User: The target is a bacterial DUF3368 domain-containing protein.

Target sequence: MIIVCDSGPLIHLAQVNQFHLLKTFFSQLIIHQIVYEEVVSEGKNRAGEKELKEALDDGWIKIEKFLESSLLKATTKEGLSGKDSLVVALALEKKAGLFLSDDFKVRDVAANRRLSIIGTIGILTNAKLNGLIPNLKNLLDKLIEQGFHVDPQGVVYKDALKKVGEF

Starting minibinder: SEEEEEEEEKSAEKILQIILHVIKSDEEKERILEKFSKKELEFMLKALKEYLEKSPPKNREIIERMIKMIEEILEERK

Folding the sequences together gives this model.
């Protein structure tokens, strides 16, 4: 199974010291070169840079370049930015079984293209259910403090905590 | 190699946990499951049958539905 990862889960999992969960659950990930540039170049002295470089050196994350212009044109026409269009187009070209992304617009476009999507909340929820983290709420609240877009009074946050018995 | 097969089985089992607990719609579960090889699906089927025996009654229905999905995919590939 091919799994393509957007920048969001890389950055967000690193922010809560859980980047290793990506290897644990997915074994191998593919990222677009633009995702590497976003995490490494724009993430100078930020969460995710060191972890991503280590994953690339270890070989469990691989960089791919997207060359198919028709898929890129289609995703751009659906309102994605140039960077986001490249990542979704790569996932479509590779016929990815899972697409890892946190951005609402990116997820919406990918879902309309029948990609199966998992975000950082889903990954952390599964980690709690498997006993890999002691507390989901602490990590979600830490992400929110760092700018993660989820409403702590909304359905997504509450359902995740209810599922793991941390309500 | 044996190491690659073991890693694929461990990965398949971890993704199975995500499909079971995180993916909400049966349509999405089937779509993801269809992306696995026959060997991976057979491993998942074995794992799900073990989970079924250990699960409280409230969780058994979703596990049984997923067993049925995998069995149907495998039957269609014959």
């Amino acid at each position: 199974m091919i799994i393509v990862c957007d920048s969001g889960p890389l950055i967000h999992l690193a922010q809560v010291n859980q980047f290793h969960l990506l290897k644990t659950f997915f074994s191998q990930l593919i990222i677009h070169q633009i995702v590497y540039e976003e995490v490494v170049s724009e993430g100078k002295n930020r969460a995710g840079e060191k972890e991503l470089k280590e994953a690339l050196d270890d070989g469990w994350i691989k960089i791919e370049k997207f060359l198919e212009s028709s898929l890129l044109k289609a995703t751009t026409k659906e309102g994605l930015s140039g960077k986001d269009s490249l990542v979704v187009a790569l996932a479509l070209e590779k016929k990815a079984g899972l697409f890892l992304s946190d951005d609402f617009k990116v997820r919406d476009v990918a879902a309309n293209r029948r990609l199966s999507i998992i975000g950082t909340i889903g990954i952390l929820t599964n980690a709690k259910l498997n006993g890999l983290i002691p507390n989901l709420k602490n990590l979600l609240d830490k992400l929110i403090e760092q700018g993660f877009h989820v409403d702590p009074q909304g359905v997504v946050y509450k359902d995740a905590l209810k599922k793991v018995g941390e309500f | 190699s044996e190491e690659e097969e073991e890693e694929e089985e461990k990965s398949a089992e971890k993704i199975l946990q995500i499909i079971l607990h995180v993916i909400k719609s049966d349509e999405e579960k089937e779509r993801i499951l269809e992306k696995f090889s026959k060997k991976e699906l057979e491993f998942m089927l074995k794992a799900l049958k073990e989970y079924l025996e250990k699960s409280p009654p409230k969780n058994r229905e979703i596990i049984e539905r997923m067993i049925k999905m995998i069995e149907e995919i495998l039957e269609e590939r014959k």

Every structure and outcome here is a model prediction, not an experimental result.

What would you expect binder isoleucine 18 to leucine to do to binding?

Reply: Probably strengthen it, and this design becomes the running best. In the binder's first helix, Ile18 lies against target Phe25, Phe26, Ile118 and Asn126. Leu18 keeps Ile118 and Asn126, adds a backbone hydrogen bond with the latter, and leaves the phenylalanines, while binder Ile15 picks up Phe26. Leucine's different branching may seat the helix better on this largely hydrophobic patch.

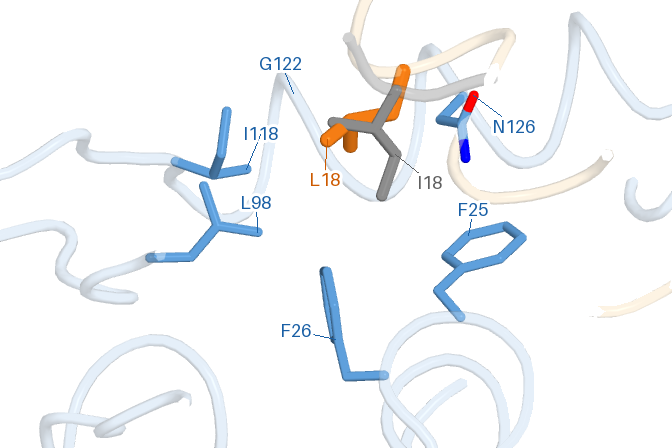
Isoleucine 18 to leucine near target Phe25, Phe26, Ile118 and Asn126, with the old side chain gray, the new one orange and target residues blue. In every panel, a dashed line is a polar contact in that particular model; the description keeps to bonds found in a majority of the models.

User: If we introduce lysine 14 to glutamate, should the binder improve?

Reply: No, expect a steep decline. Lys14, in the first helix, rests against target Thr24, Phe25 and Asn130, with a backbone hydrogen bond to Asn126. The Glu14 design has no reliably predicted placement. A shorter, negatively charged side chain may cover Phe25 poorly.

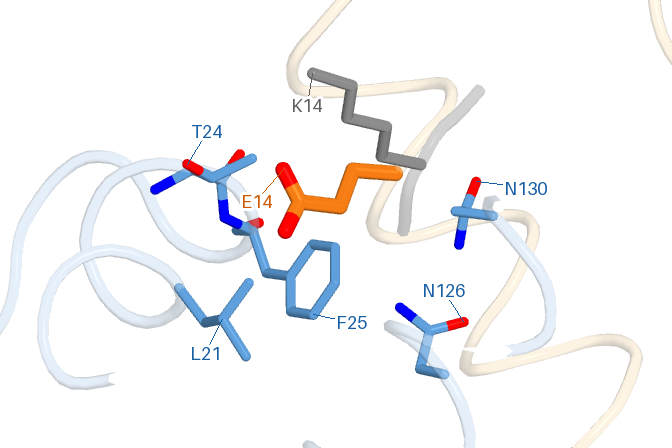
Lysine 14 to glutamate, laid onto the earlier pose, near target Thr24, Phe25, Asn126 and Asn130.

User: Does combining glutamate 8 to lysine with lysine 35 to histidine enhance affinity over the running best?

Reply: Yes, predicted affinity rises, and both edits carry forward. In the first helix, Glu8 has no lasting target contact, and Lys8 only grazes target Ser27. In the second, His35 sits against target Met1 and Gly97, as Lys35 does. Binder Ser11 gains a hydrogen bond to the target's Thr24 backbone. These small changes offer little explanation, and neither edit can take the credit alone.

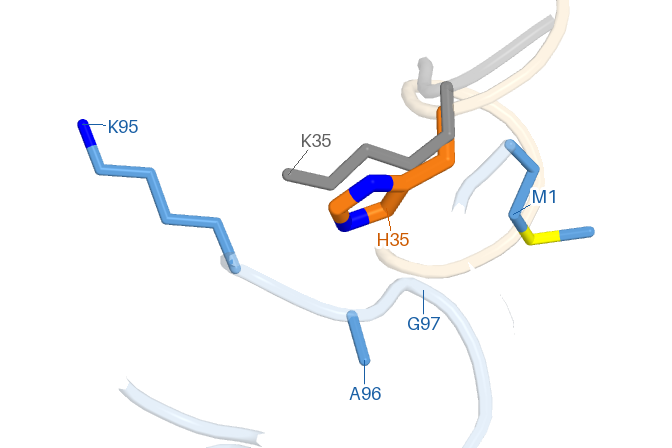
Lysine 35 to histidine near target Met1, Lys95, Ala96 and Gly97.

User: What is the expected outcome of arginine 31 to glutamate?

Reply: Probably diminished binding, so Arg31 stays. From the second helix, it lies against target Arg114 and hydrogen-bonds to its backbone, despite their like charges. Glu31 trades those contacts for a salt bridge with Arg114. Reaching that backbone with a long hydrogen-bond donor seems to matter more than pairing opposite charges.

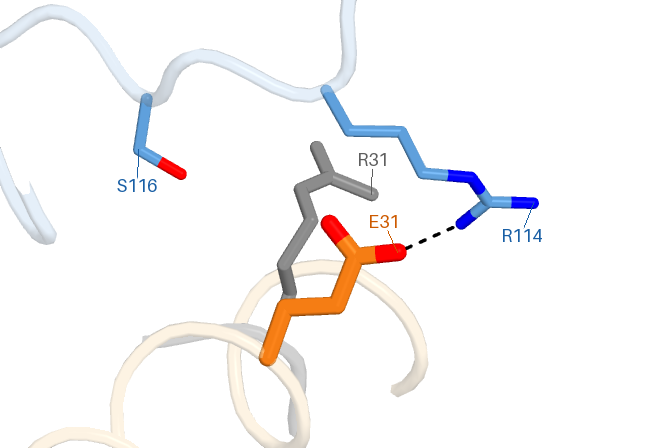
Arginine 31 to glutamate near target Arg114 and Ser116.

User: Would isoleucine 32 to threonine gain, keep or lose binding?

Reply: It is likely to keep it, and the running best stands. Ile32, in the second helix, touches target Leu98 and Ser116. Thr32 retains Leu98 and hydrogen-bonds to Ser116, while binder Ser11 and Glu28 gain hydrogen bonds too. Polar contacts may offset the smaller hydrophobic surface.

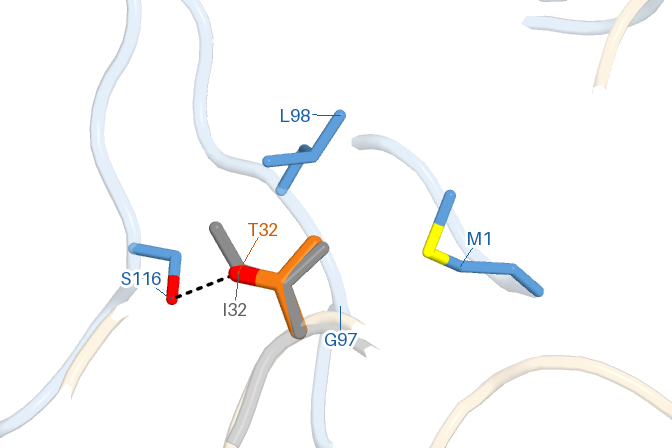
Isoleucine 32 to threonine near target Leu98 and Ser116.

User: Does isoleucine 23 to glutamate reduce affinity?

Reply: Yes, predicted affinity falls, so Ile23 stays. This loop residue only brushes target Ile118, whereas Glu23 forms a salt bridge with target Lys163. Despite some gains elsewhere, binder Ser11 loses its hydrogen bond to target Thr24, and binder Lys14 and Leu18 lose theirs to Asn126. The new bridge may pull the first helix out of position.

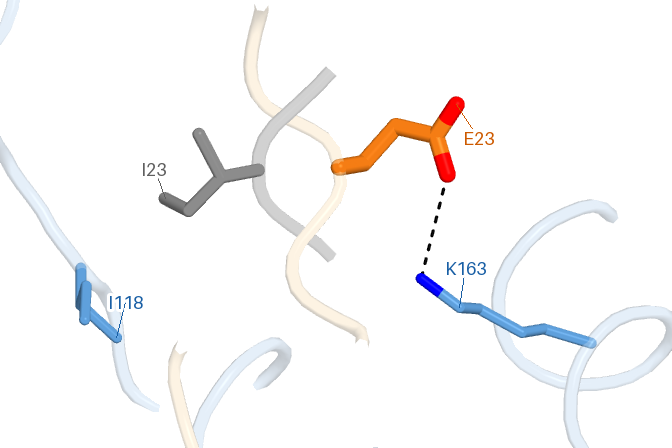
Isoleucine 23 to glutamate near target Ile118 and Lys163.

User: What would you expect from leucine 18 to glutamate together with arginine 31 to methionine?

Reply: Probably much weaker binding, so neither is kept. Binder Leu18 contacts target Ile118 and Asn126, and binder Arg31 engages target Arg114, but the edited design finds no convincing position. Burying a charge at 18 could be costly, and methionine's side chain cannot donate arginine's hydrogen bond. Their effects cannot be separated here.

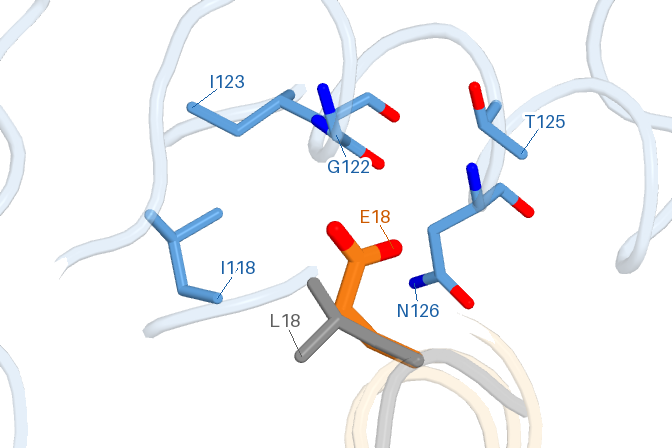
Leucine 18 to glutamate, laid onto the earlier pose, near target Ile118, Gly122 and Asn126.

User: With valine 22 to tyrosine and glutamate 28 to serine, should we expect improvement?

Reply: No, expect a large decline, and both are dropped. Val22, in the first helix, meets target Thr125, and Glu28, in the second, meets target Ser116. After the edits, the predicted arrangement is uncertain. Tyrosine may be too bulky, serine too short, or both.

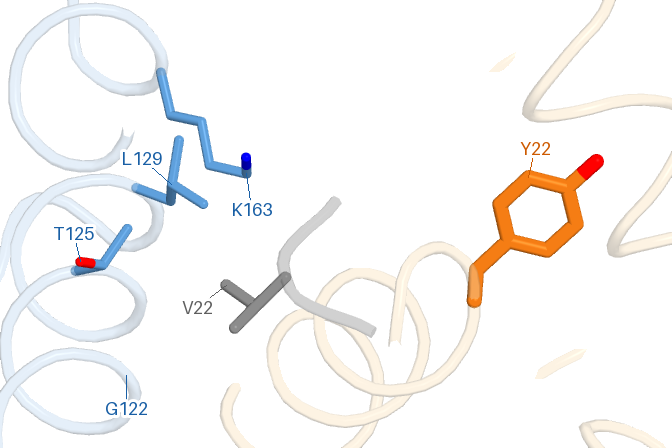
Valine 22 to tyrosine, laid onto the earlier pose, near target Gly122, Thr125, Leu129 and Lys163.

User: Does serine 55 to alanine enhance affinity?

Reply: No, predicted affinity is comparable, and Ser55 stays. Neither side chain holds a target contact from this loop, which probably explains the indifference. Some contacts shift elsewhere without a net benefit.

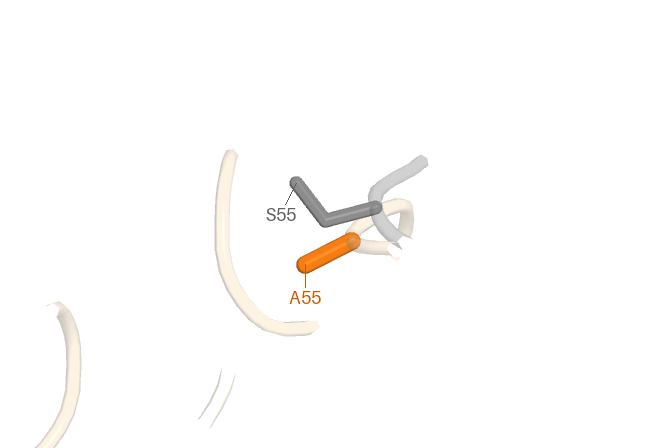
Serine 55 to alanine, with no target residue close enough to draw.

User: What is the expected outcome of glutamate 28 to glycine?

Reply: Probably greatly diminished binding, so Glu28 stays. It lies against target Ser116, while the Gly28 design cannot be placed with confidence. Glycine removes that side chain and may loosen the second helix. This single edit suggests position 28 matters more than its modest contact implies.

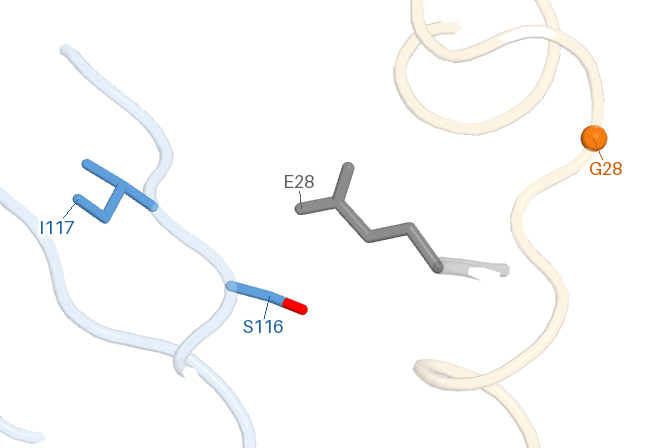
Glutamate 28 to glycine, laid onto the earlier pose, near target Ser116 and Ile117.

User: Would arginine 31 to lysine gain, keep or lose binding?

Reply: It is likely to keep it, leaving the running best unchanged. Lys31 preserves the hydrogen bond to the target's Arg114 backbone, though arginine's side-by-side contact and a few first-helix contacts go. Since glutamate lacks that bond and fares worse, a long donor appears to be what counts.

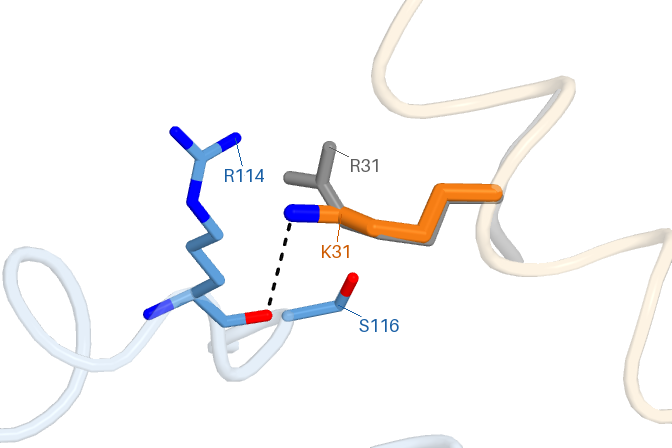
Arginine 31 to lysine near target Arg114 and Ser116.

User: Does isoleucine 15 to leucine with glutamate 28 to lysine reduce affinity?

Reply: Yes, predicted affinity drops sharply, and neither is kept. Ile15, in the first helix, nestles against target Phe25 and Phe26, and binder Glu28 against target Ser116. The edited design has no dependable binding position. Altered shape at 15 or reversed charge at 28 could be responsible.

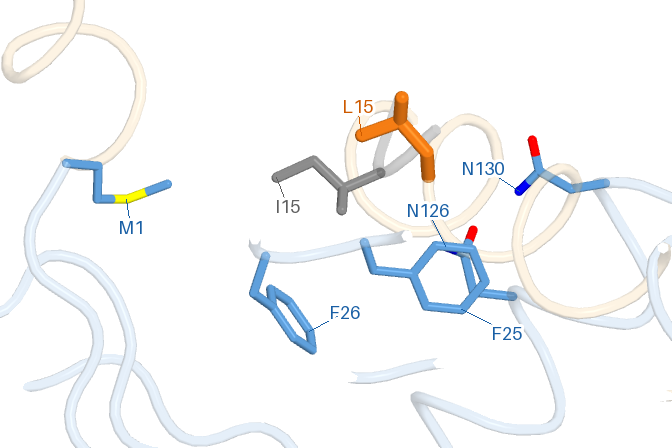
Isoleucine 15 to leucine, laid onto the earlier pose, near target Met1, Phe25 and Phe26.

User: What would you expect lysine 14 to tyrosine to do?

Reply: Probably strengthen binding greatly, making this the running best. Tyr14 keeps lysine's contacts with target Thr24 and Phe25 and the backbone hydrogen bond to Asn126. It lies against Asn130 instead of hydrogen-bonding to it, and also reaches Leu132. Binder Val22 gains contact with Asn126. A broad aromatic ring plausibly covers this partly hydrophobic surface better than lysine, and far better than glutamate.

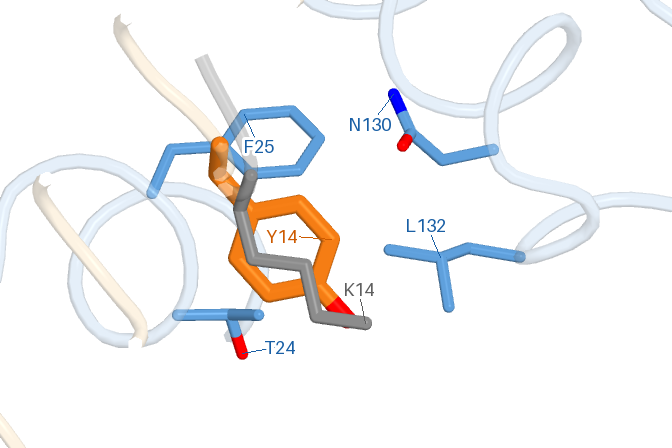
Lysine 14 to tyrosine near target Thr24, Phe25, Asn130 and Leu132.

User: If we introduce glutamine 17 to histidine, should the binder improve?

Reply: No, expect no meaningful change, so Gln17 stays. Both residues touch target Asn130 from the first helix. His17 adds a hydrogen bond to it, which may merely replace bonds with water.

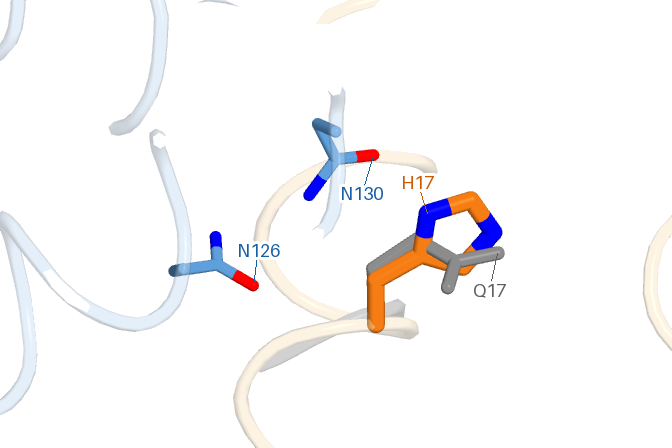
Glutamine 17 to histidine near target Asn126 and Asn130.

User: Does serine 11 to lysine with leucine 18 to methionine enhance affinity?

Reply: No, predicted affinity is comparable, and neither carries forward. In the first helix, Ser11 hydrogen-bonds to the target's Phe25 backbone, whereas Lys11 bonds to its Lys23 backbone and Ser27. Met18 keeps leucine's contacts with target Phe26, Ile118 and Asn126 and adds Phe25. Other contacts come and go. Both edits may be tolerated, or their effects may cancel.

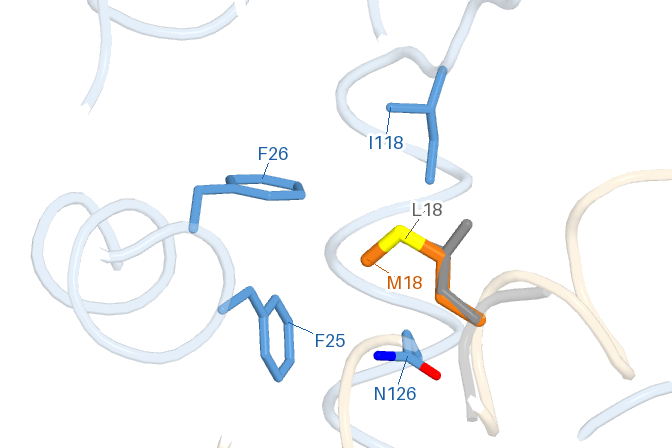
Leucine 18 to methionine near target Phe25, Phe26, Ile118 and Asn126.

User: Which design is best overall, and what does this target want?

Reply: The best combines glutamate 8 to lysine, lysine 14 to tyrosine, isoleucine 18 to leucine and lysine 35 to histidine. It is predicted to bind far better than the start, with a confidently modelled interface.

Final sequence: SEEEEEEKEKSAEYILQLILHVIKSDEEKERILEHFSKKELEFMLKALKEYLEKSPPKNREIIERMIKMIEEILEERK

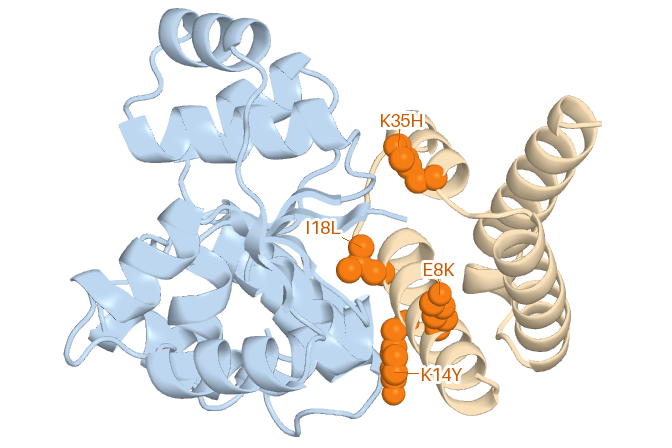
The final complex, with the target pale blue, the binder pale orange and side chains that differ from the start as orange spheres.

The predictions favor a first helix with a hydrophobic face: tyrosine at 14 over target Phe25 and Leu132, and leucine at 18 against Phe26, Ile118 and Asn126. Binder Ile15, His21 and Val22 extend this face to target Leu129, Gly122 and Thr125 as well as Phe26.

On the second helix, they favor keeping Glu28, with arginine or lysine at 31 beside target Arg114, and isoleucine or threonine at 32 against target Leu98. Binder His35 and Phe36 cover target Met1.

They disfavor glycine at 28 and glutamate at 14, 23 or 31, even where it forms a salt bridge. Glutamate at 18, tyrosine at 22 and leucine at 15 warrant caution, though each fares poorly only as part of a pair and is untested alone.